The target is an intein C-terminal splicing domain-containing protein from Actinomycetes, and the sequence shown may be just one domain of it.

Target sequence: MTVDAVHTYYVLAGDTPILVHNCGVAPNVTESGLDHSFDRHAQQWFGGQPTRAANMAEWRSIIERAAGSSKVIPWSSGSAKTWAYVSRIDGKWFVAQFDRATGDLVTAFVPNNGQISAMLRLMGQ

Starting design, a minibinder of 87 residues: SEVREILSDMRRVAAVAEAEGLRLGAAYVRDLVRGYLEDVDNPRFDFEDFADDTIGFLEEVVTPEVKKDPEFRRLLRRIKRRIKRLQ

Co-folded model of the target and the binder:
Amino acid sequence: MTVDAVHTYYVLAGDTPILVHNCGVAPNVTESGLDHSFDRHAQQWFGGQPTRAANMAEWRSIIERAAGSSKVIPWSSGSAKTWAYVSRIDGKWFVAQFDRATGDLVTAFVPNNGQISAMLRLMGQ
Amino acid sequence: SEVREILSDMRRVAAVAEAEGLRLGAAYVRDLVRGYLEDVDNPRFDFEDFADDTIGFLEEVVTPEVKKDPEFRRLLRRIKRRIKRLQ
């Protein structure tokens, strides 16, 4: 689904979180992003040794649910500039990252305690 | 460990940010350090995520004023060098 949307999110300008409005590119759950994120992080969610045959449909569904989150922050990953969509799913925090320029899925993961604390701090929480 | 050394350098980055008056930025970095220290002995610790997040977080926190700071520039170079050794 293609959506032209105004997004609100916090950025740091010096030491101040500033709420910004942006007519950005909608999240796009690409096959390559699903493959990369699955290989790196599916075990964080499923445990054991997840397989594409058994687990990819649910992995895609979780990421698509996260893409609907209103909790959106900047979160760079290496040289990639992304928007991180932060959700609480089944009692766990979950993060999906989409490229700021293209909207393409970069990765998704279960954040550690420090990562989620930093993300919440950026959102004023 | 090398991760612990990188995290020590990140605490010094937080001190630079605080000295520049960026208390929220410093707290942000300190949160990250705490989380990775709690997680470093986890058998599932993902070193590539750690490396990617470290560089990305520093770029999100860093203002032009901090980027000019000689201590910050030295710390960033050292952190990047140490990250390369993890990989």

The site includes a target helix bearing Gln115, Ala118, Arg121 and Leu122, a strand bearing Trp75 and Ser76, a loop at Asp15 and another helix at Arg40. Nothing here is measured in a lab: structures and outcomes alike come from computation. Each round tests replacements in the binder against the reference, the best design so far.

## Round 1: positions 32, 34 and 49

Do Leu32Asp, Arg34Ala and Asp49Ser improve binding to the target? No, predicted binding is far worse, and the starting design remains the reference.

In the binder, Leu32 rests against target Trp75, Gln115 and Ala118, Asp49 bonds with target Arg40 and His41, and Arg34 only grazes target Ser117. The variant cannot be placed reliably. Burying a charge at 32 or losing the salt bridge at 49 could each be costly, but their effects cannot be separated.

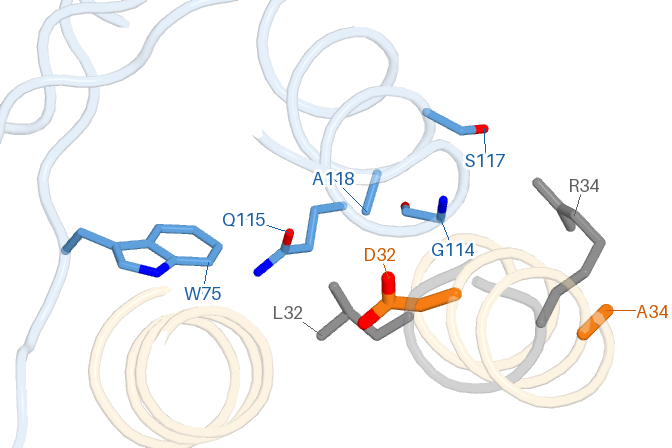
Leu32Asp and Arg34Ala near target Trp75, Gln115 and Ala118, with old side chains gray, new ones orange and target residues blue. Only one of the repeated predictions is pictured each time, with dashes for its possible hydrogen bonds; only those that persist from model to model count as bonds in the text.

## Round 2: position 31

Does Asp31Lys give better affinity than the reference has? No, predicted affinity is much poorer.

The binder's Asp31 lies against target Ser117 and Ala118 and forms a salt bridge with target Arg121. With lysine, no dependable binding geometry emerges, probably because a positive charge now faces the arginine.

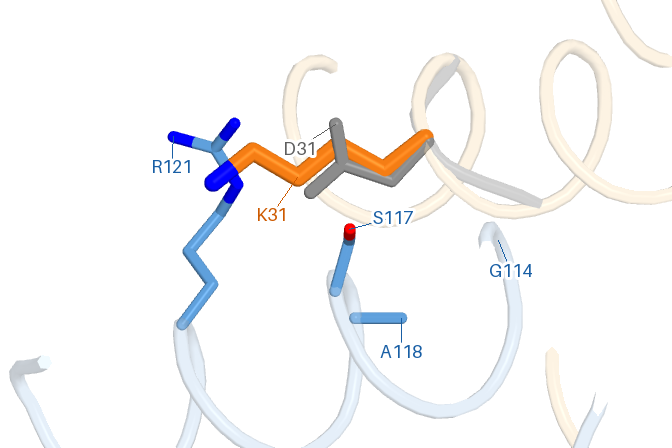
Asp31Lys laid onto the earlier design's pose, beside target Ser117, Ala118 and Arg121.

## Round 3: position 27

Is it fair to say that Ala27Asp outperforms the reference? No, modelled binding is on par, and alanine stays.

Aspartate keeps the contact with target Arg121 and adds a salt bridge to it, while binder Glu59 loses its bridge to target Lys81. The changes may cancel, or an arginine already paired with binder Asp31 may gain little from another partner.

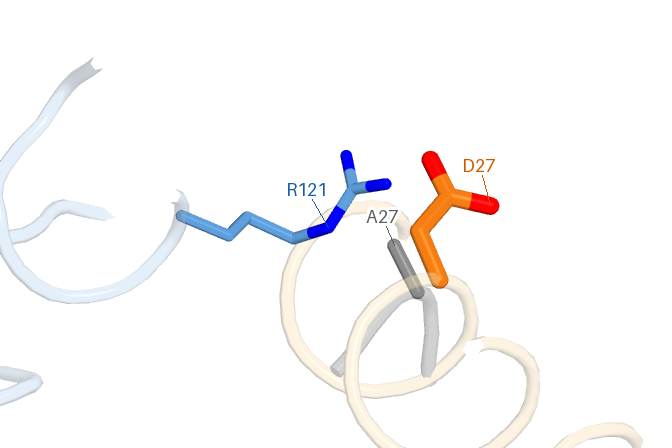
Ala27Asp beside target Arg121.

## Round 4: position 35

What happens to binding with Gly35Leu? It is predicted to drop sharply.

The binder's Gly35 just brushes target Asn112 and Gly114, and the leucine variant finds no convincing fit. Sparse contact need not mean spare room: the helix may pass too close to the target here for a bulky side chain.

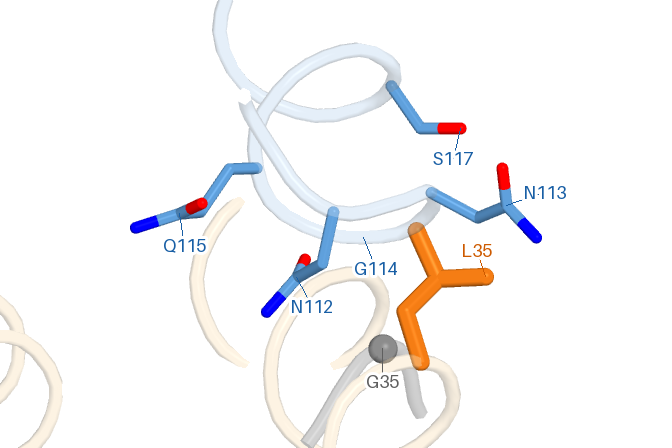
Gly35Leu laid onto the earlier design's pose, near target Asn112, Gly114 and Gln115.

## Round 5: position 61

Before Val61Gln goes on the order sheet, does it hurt binding? No, it is predicted to help, and this variant becomes the reference.

Valine has no consistent contact with the target. Glutamine lies against target Val11 and Trp75 and hydrogen-bonds to target Ser76, while its backbone pairs with that of target Val11 and Leu12. Contacts around binder Leu22 and Leu24 also shift. A longer side chain with a polar tip seems to suit this spot.

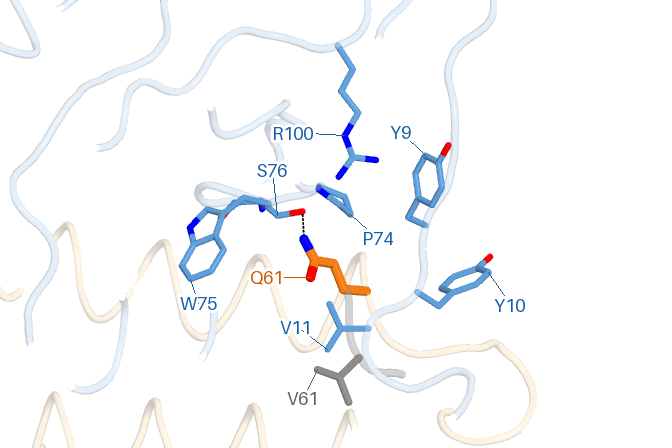
Val61Gln, with the old binder laid onto the new pose, near target Val11, Trp75 and Ser76.

## Round 6: positions 31, 63 and 64

Do Asp31Asn, Thr63Leu and Pro64Thr strengthen or weaken the complex? They are predicted to weaken it greatly.

In the reference, binder Thr63 and Pro64 touch target Tyr10, and binder Asp31 pairs with target Arg121. The variant's placement is too uncertain to read. Losing the charge at 31 would fit round 2, though the other replacements may contribute.

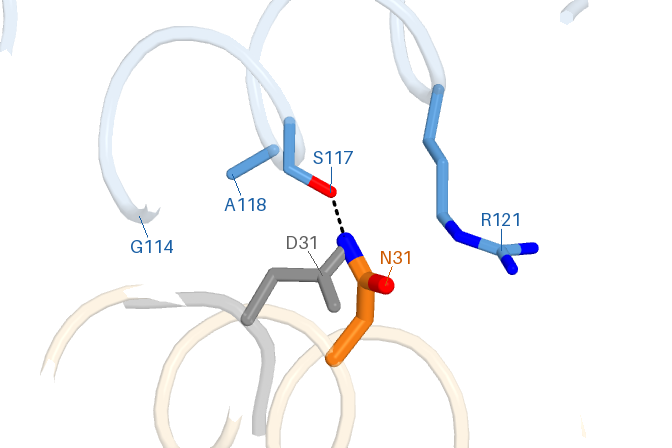
Asp31Asn beside target Ser117, Ala118 and Arg121.

## Round 7: position 60

Does Glu60Phe improve binding? Yes, predicted binding improves, making this the new reference.

Glutamate touches target Ser76 and forms a salt bridge with target Lys81, whereas phenylalanine settles against target Ser79. Binder Leu24 regains contact with target Pro17, and binder Asp52 loses a backbone bond to target Gly78. An exposed salt bridge may be worth less than a ring covering this loop, but the contacts do not fully explain the gain.

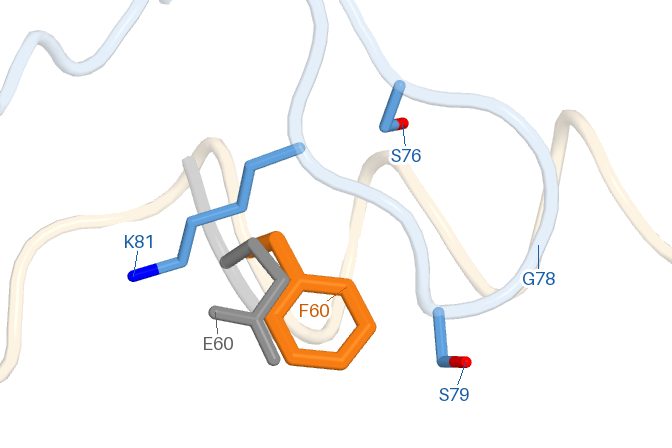
Glu60Phe near target Ser76, Ser79 and Lys81.

## Round 8: positions 36, 52 and 61

Do Tyr36Phe, Asp52Asn and Gln61Ser give better affinity than the reference has? No, computed affinity is far poorer.

Without its hydroxyl, binder residue 36 still touches target Gln115 but cannot hydrogen-bond to it. Ser61 keeps the backbone pairing but loses glutamine's contact with target Trp75 and its bond to the backbone of target Pro74. Asn52 restores the backbone bond to target Gly78. The losses at 36 and 61 plausibly outweigh that gain.

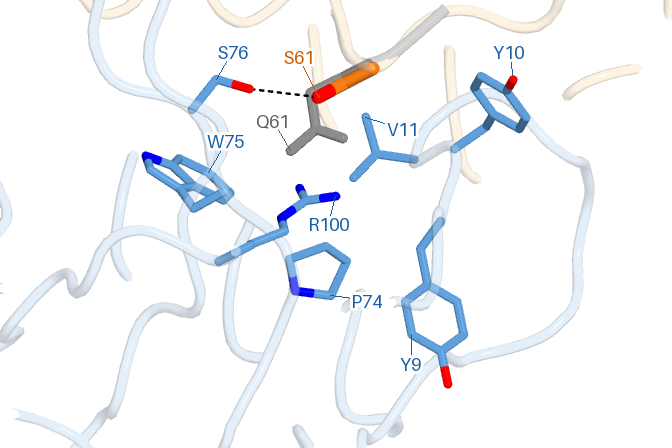
Gln61Ser near target Val11, Pro74 and Trp75.

## Round 9: positions 23, 28 and 63

Does the variant with Arg23His, Tyr28Ile and Thr63Val outperform the reference? Yes, it is predicted to bind better, and all three replacements carry forward.

Binder residue 23 keeps its backbone bond to target Asp15. Tyr28 spans target Val11, Trp75, Ala118 and Leu122, while the smaller Ile28 sits against target Arg121 and Leu122. Val63 gives up threonine's contacts with target Tyr10 and Ala13. Binder Leu32 now reaches target Trp75, and binder Glu38 bonds to target Asn113. The helix may seat better, though this round credits no single replacement.

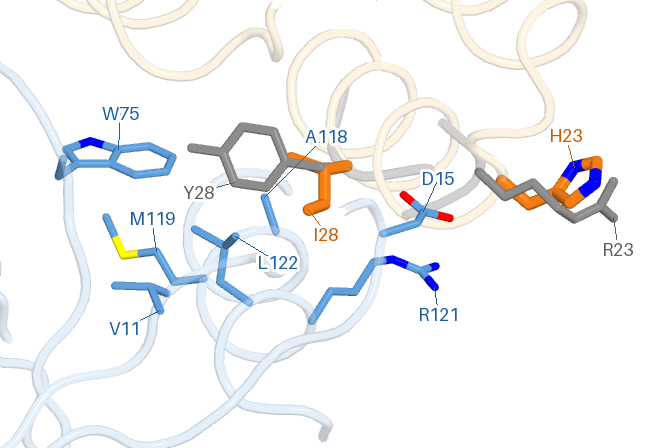
Tyr28Ile and Arg23His near target Asp15, Trp75, Arg121 and Leu122.

## Round 10: positions 22, 36 and 61

What happens to binding with Leu22Lys, Tyr36Thr and Gln61Leu? It is expected to fall steeply.

Binder Lys22 only skims target Asp15, where leucine made firm contact. Thr36 loses the hydrogen bond to target Gln115, and Leu61 touches target Pro74 and Trp75 without glutamine's hydrogen bond. Binder Leu32 also slips off target Trp75. As in round 8, polar bonds at 36 and 61 vanish together, so their shares are unknown.

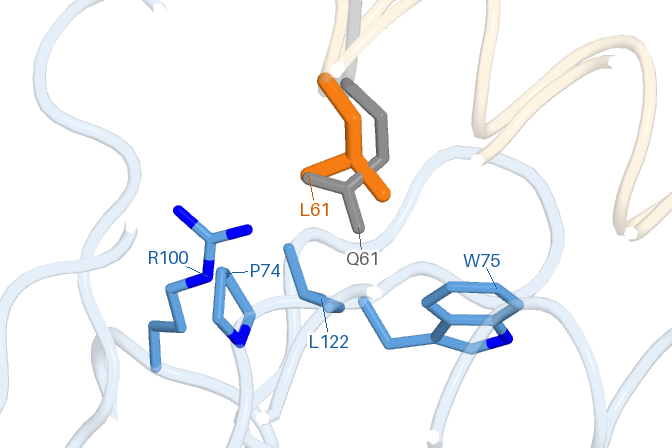
Gln61Leu beside target Pro74 and Trp75.

## Round 11: positions 23, 35 and 61

Would His23Gln, Gly35Leu and Gln61Trp hurt binding? Yes, predicted binding suffers badly.

No trustworthy complex is modelled. Gly35Leu was very damaging alone in round 4 and may suffice here. Tryptophan also removes the binder amide that bonds to target Pro74, while position 23 holds target Asp15 through its backbone and may matter less.

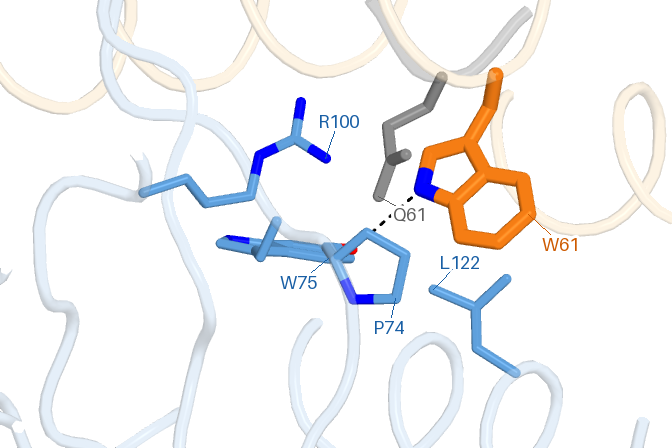
Gln61Trp near target Pro74 and Trp75.

## Round 12: position 35

Does Gly35Ile strengthen or weaken the complex? It weakens the predicted complex severely.

Like leucine, isoleucine leaves the binder without a well-defined position on the target. Both results suggest too little room beside target Asn112 and Gly114.

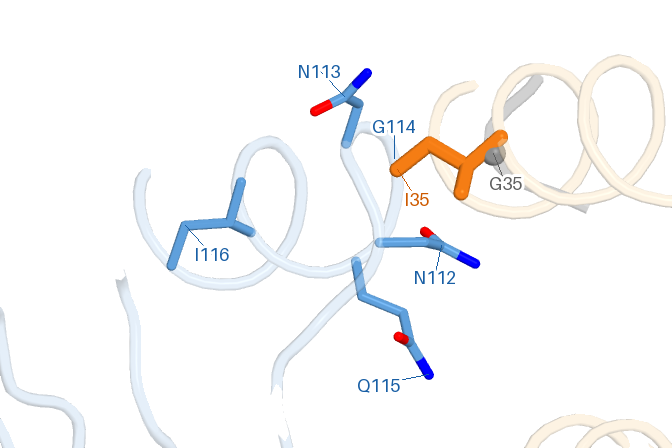
Gly35Ile laid onto the earlier design's pose, near target Asn112, Gly114 and Gln115.

## Round 13: position 63

Does Val63Arg improve binding? No, it is predicted to be roughly neutral, so valine stays.

Valine makes no lasting contact, whereas arginine reaches target Tyr10 and Ala13 and hydrogen-bonds to the latter's backbone. These contacts at the edge of the site may only repay the cost of immobilizing a flexible side chain.

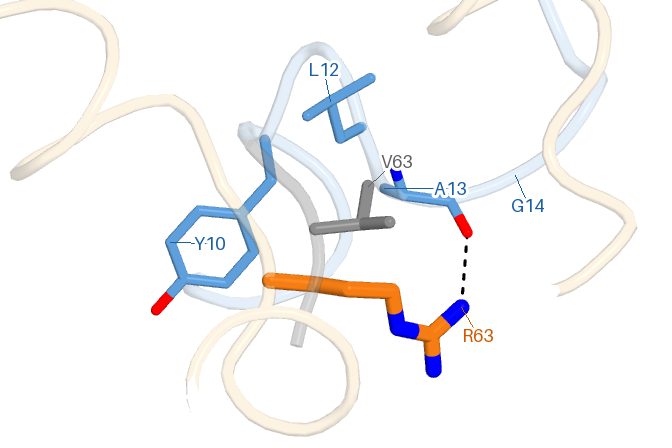
Val63Arg near target Tyr10 and Ala13.

## Round 14: positions 24, 28 and 61

Do Leu24Val, Ile28Phe and Gln61Met give better affinity than the reference has? No, modelled affinity is much poorer.

Binder Val24 loses leucine's contact with target Pro17 and its backbone bond to target Asp15. Phe28 leaves target Arg121 and spreads across target Val11, Trp75, Ala118 and Leu122, much as tyrosine did. Met61 gains backbone pairing with target Val11 and Leu12 but loses the bond to target Pro74. Any of these could contribute, and the added contacts do not compensate.

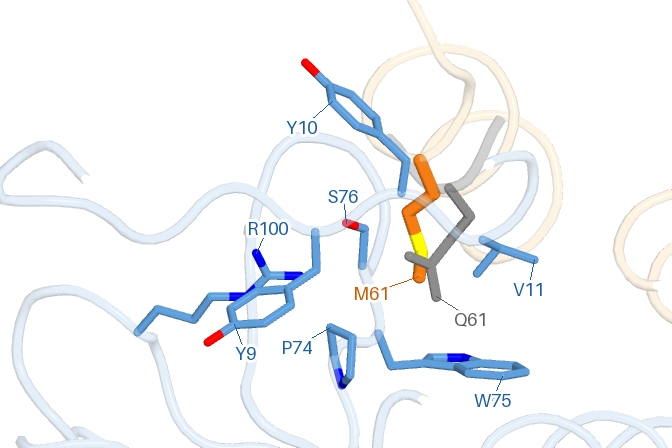
Gln61Met near target Val11, Pro74 and Trp75.

## Round 15: position 28

Does Ile28Tyr outperform the reference? No, it underperforms in predicted binding.

Tyrosine recovers its contacts with target Val11, Trp75 and Ala118 but leaves target Arg121. This lone reversal suggests that isoleucine supplied at least part of the gain in round 9. A compact side chain may fit better here, even though the ring touches more residues.

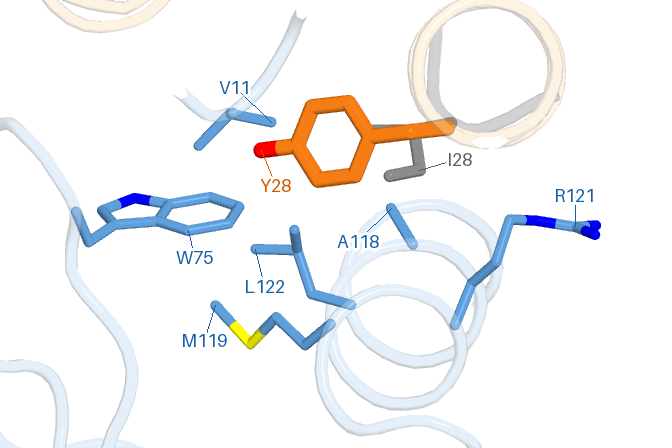
Ile28Tyr among target Val11, Trp75, Ala118, Arg121 and Leu122.

## Round 16: positions 24, 28 and 31

What happens to binding with Leu24Asn, Ile28Asp and Asp31Ser? It is predicted to go down a long way.

Binder Asn24 loses hold of target Asp15 and Pro17. Asp28 forms a salt bridge with target Arg121 but leaves target Leu122, and Ser31 loses the original bridge, touching only target Gly114. The relocated charge apparently cannot make up for stripping away so much nonpolar contact.

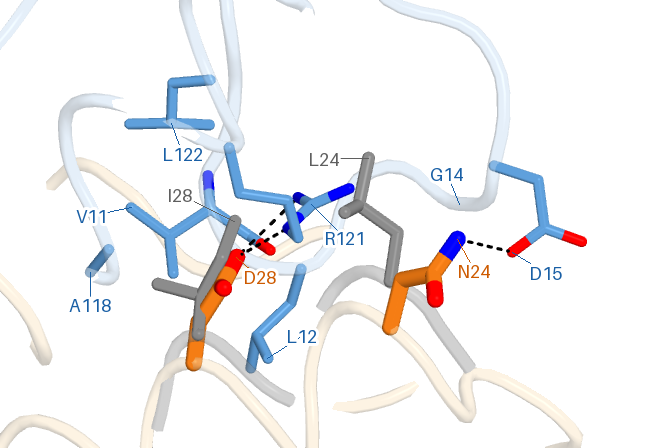
Leu24Asn and Ile28Asp near target Asp15, Arg121 and Leu122.

## Round 17: position 56

Before ordering Gly56Thr, should we expect it to hurt binding? Yes, predicted binding suffers, and glycine stays.

The binder's Gly56 hydrogen-bonds through its backbone to target Ser76, which threonine only grazes. Binder Phe60 also loses contact with target Ser79. The branched side chain probably holds the helix away from the target strand.

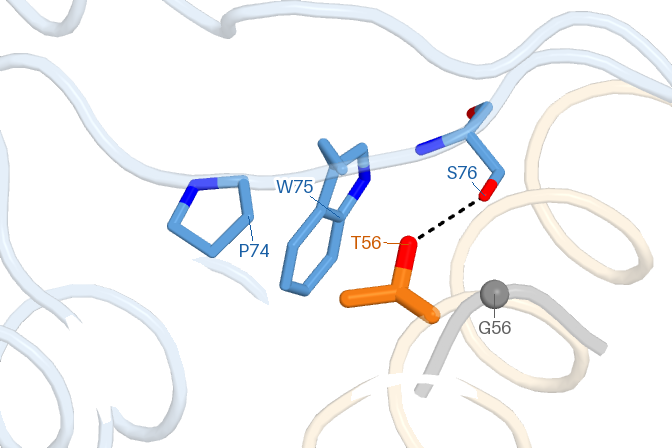
Gly56Thr, with the old binder laid onto the new pose, beside target Pro74, Trp75 and Ser76.

## What does this target want from a binder?

The best design overall comes from round 9 and carries Arg23His, Tyr28Ile, Glu60Phe, Val61Gln and Thr63Val. It is predicted to bind far better than the start, with a confidently modelled interface.

Final sequence: SEVREILSDMRRVAAVAEAEGLHLGAAIVRDLVRGYLEDVDNPRFDFEDFADDTIGFLEFQVVPEVKKDPEFRRLLRRIKRRIKRLQ

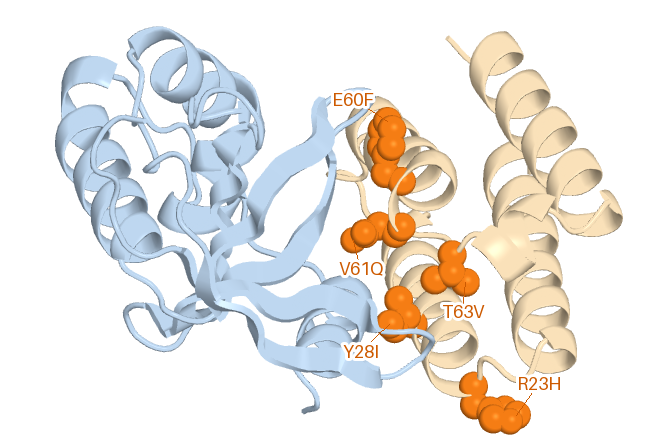
The whole final complex, with the target pale blue, the binder pale orange and side chains that differ from the start as orange spheres.

The predictions favor an acid at binder position 31 facing target Arg121, and compact, nonpolar isoleucine at 28 against target Leu122. On the next binder helix they favor phenylalanine at 60 over target Ser79 and Lys81, and glutamine at 61, which reaches target Trp75 and bonds to the backbone of target Pro74. Glycine is preferred at 35 and 56, where the binder seems to approach the target closely.

Binder Leu24, Leu32, Tyr36 and Asp49 also look worth keeping, for their contacts with target Pro17, Trp75, Gln115 and Arg40 respectively, though they are only replaced in combinations. The predictions argue against a positive charge at 31, bulk at 35 or 56, and tyrosine at 28, and they show no clear reward for extra polar bonds at 27 or 63.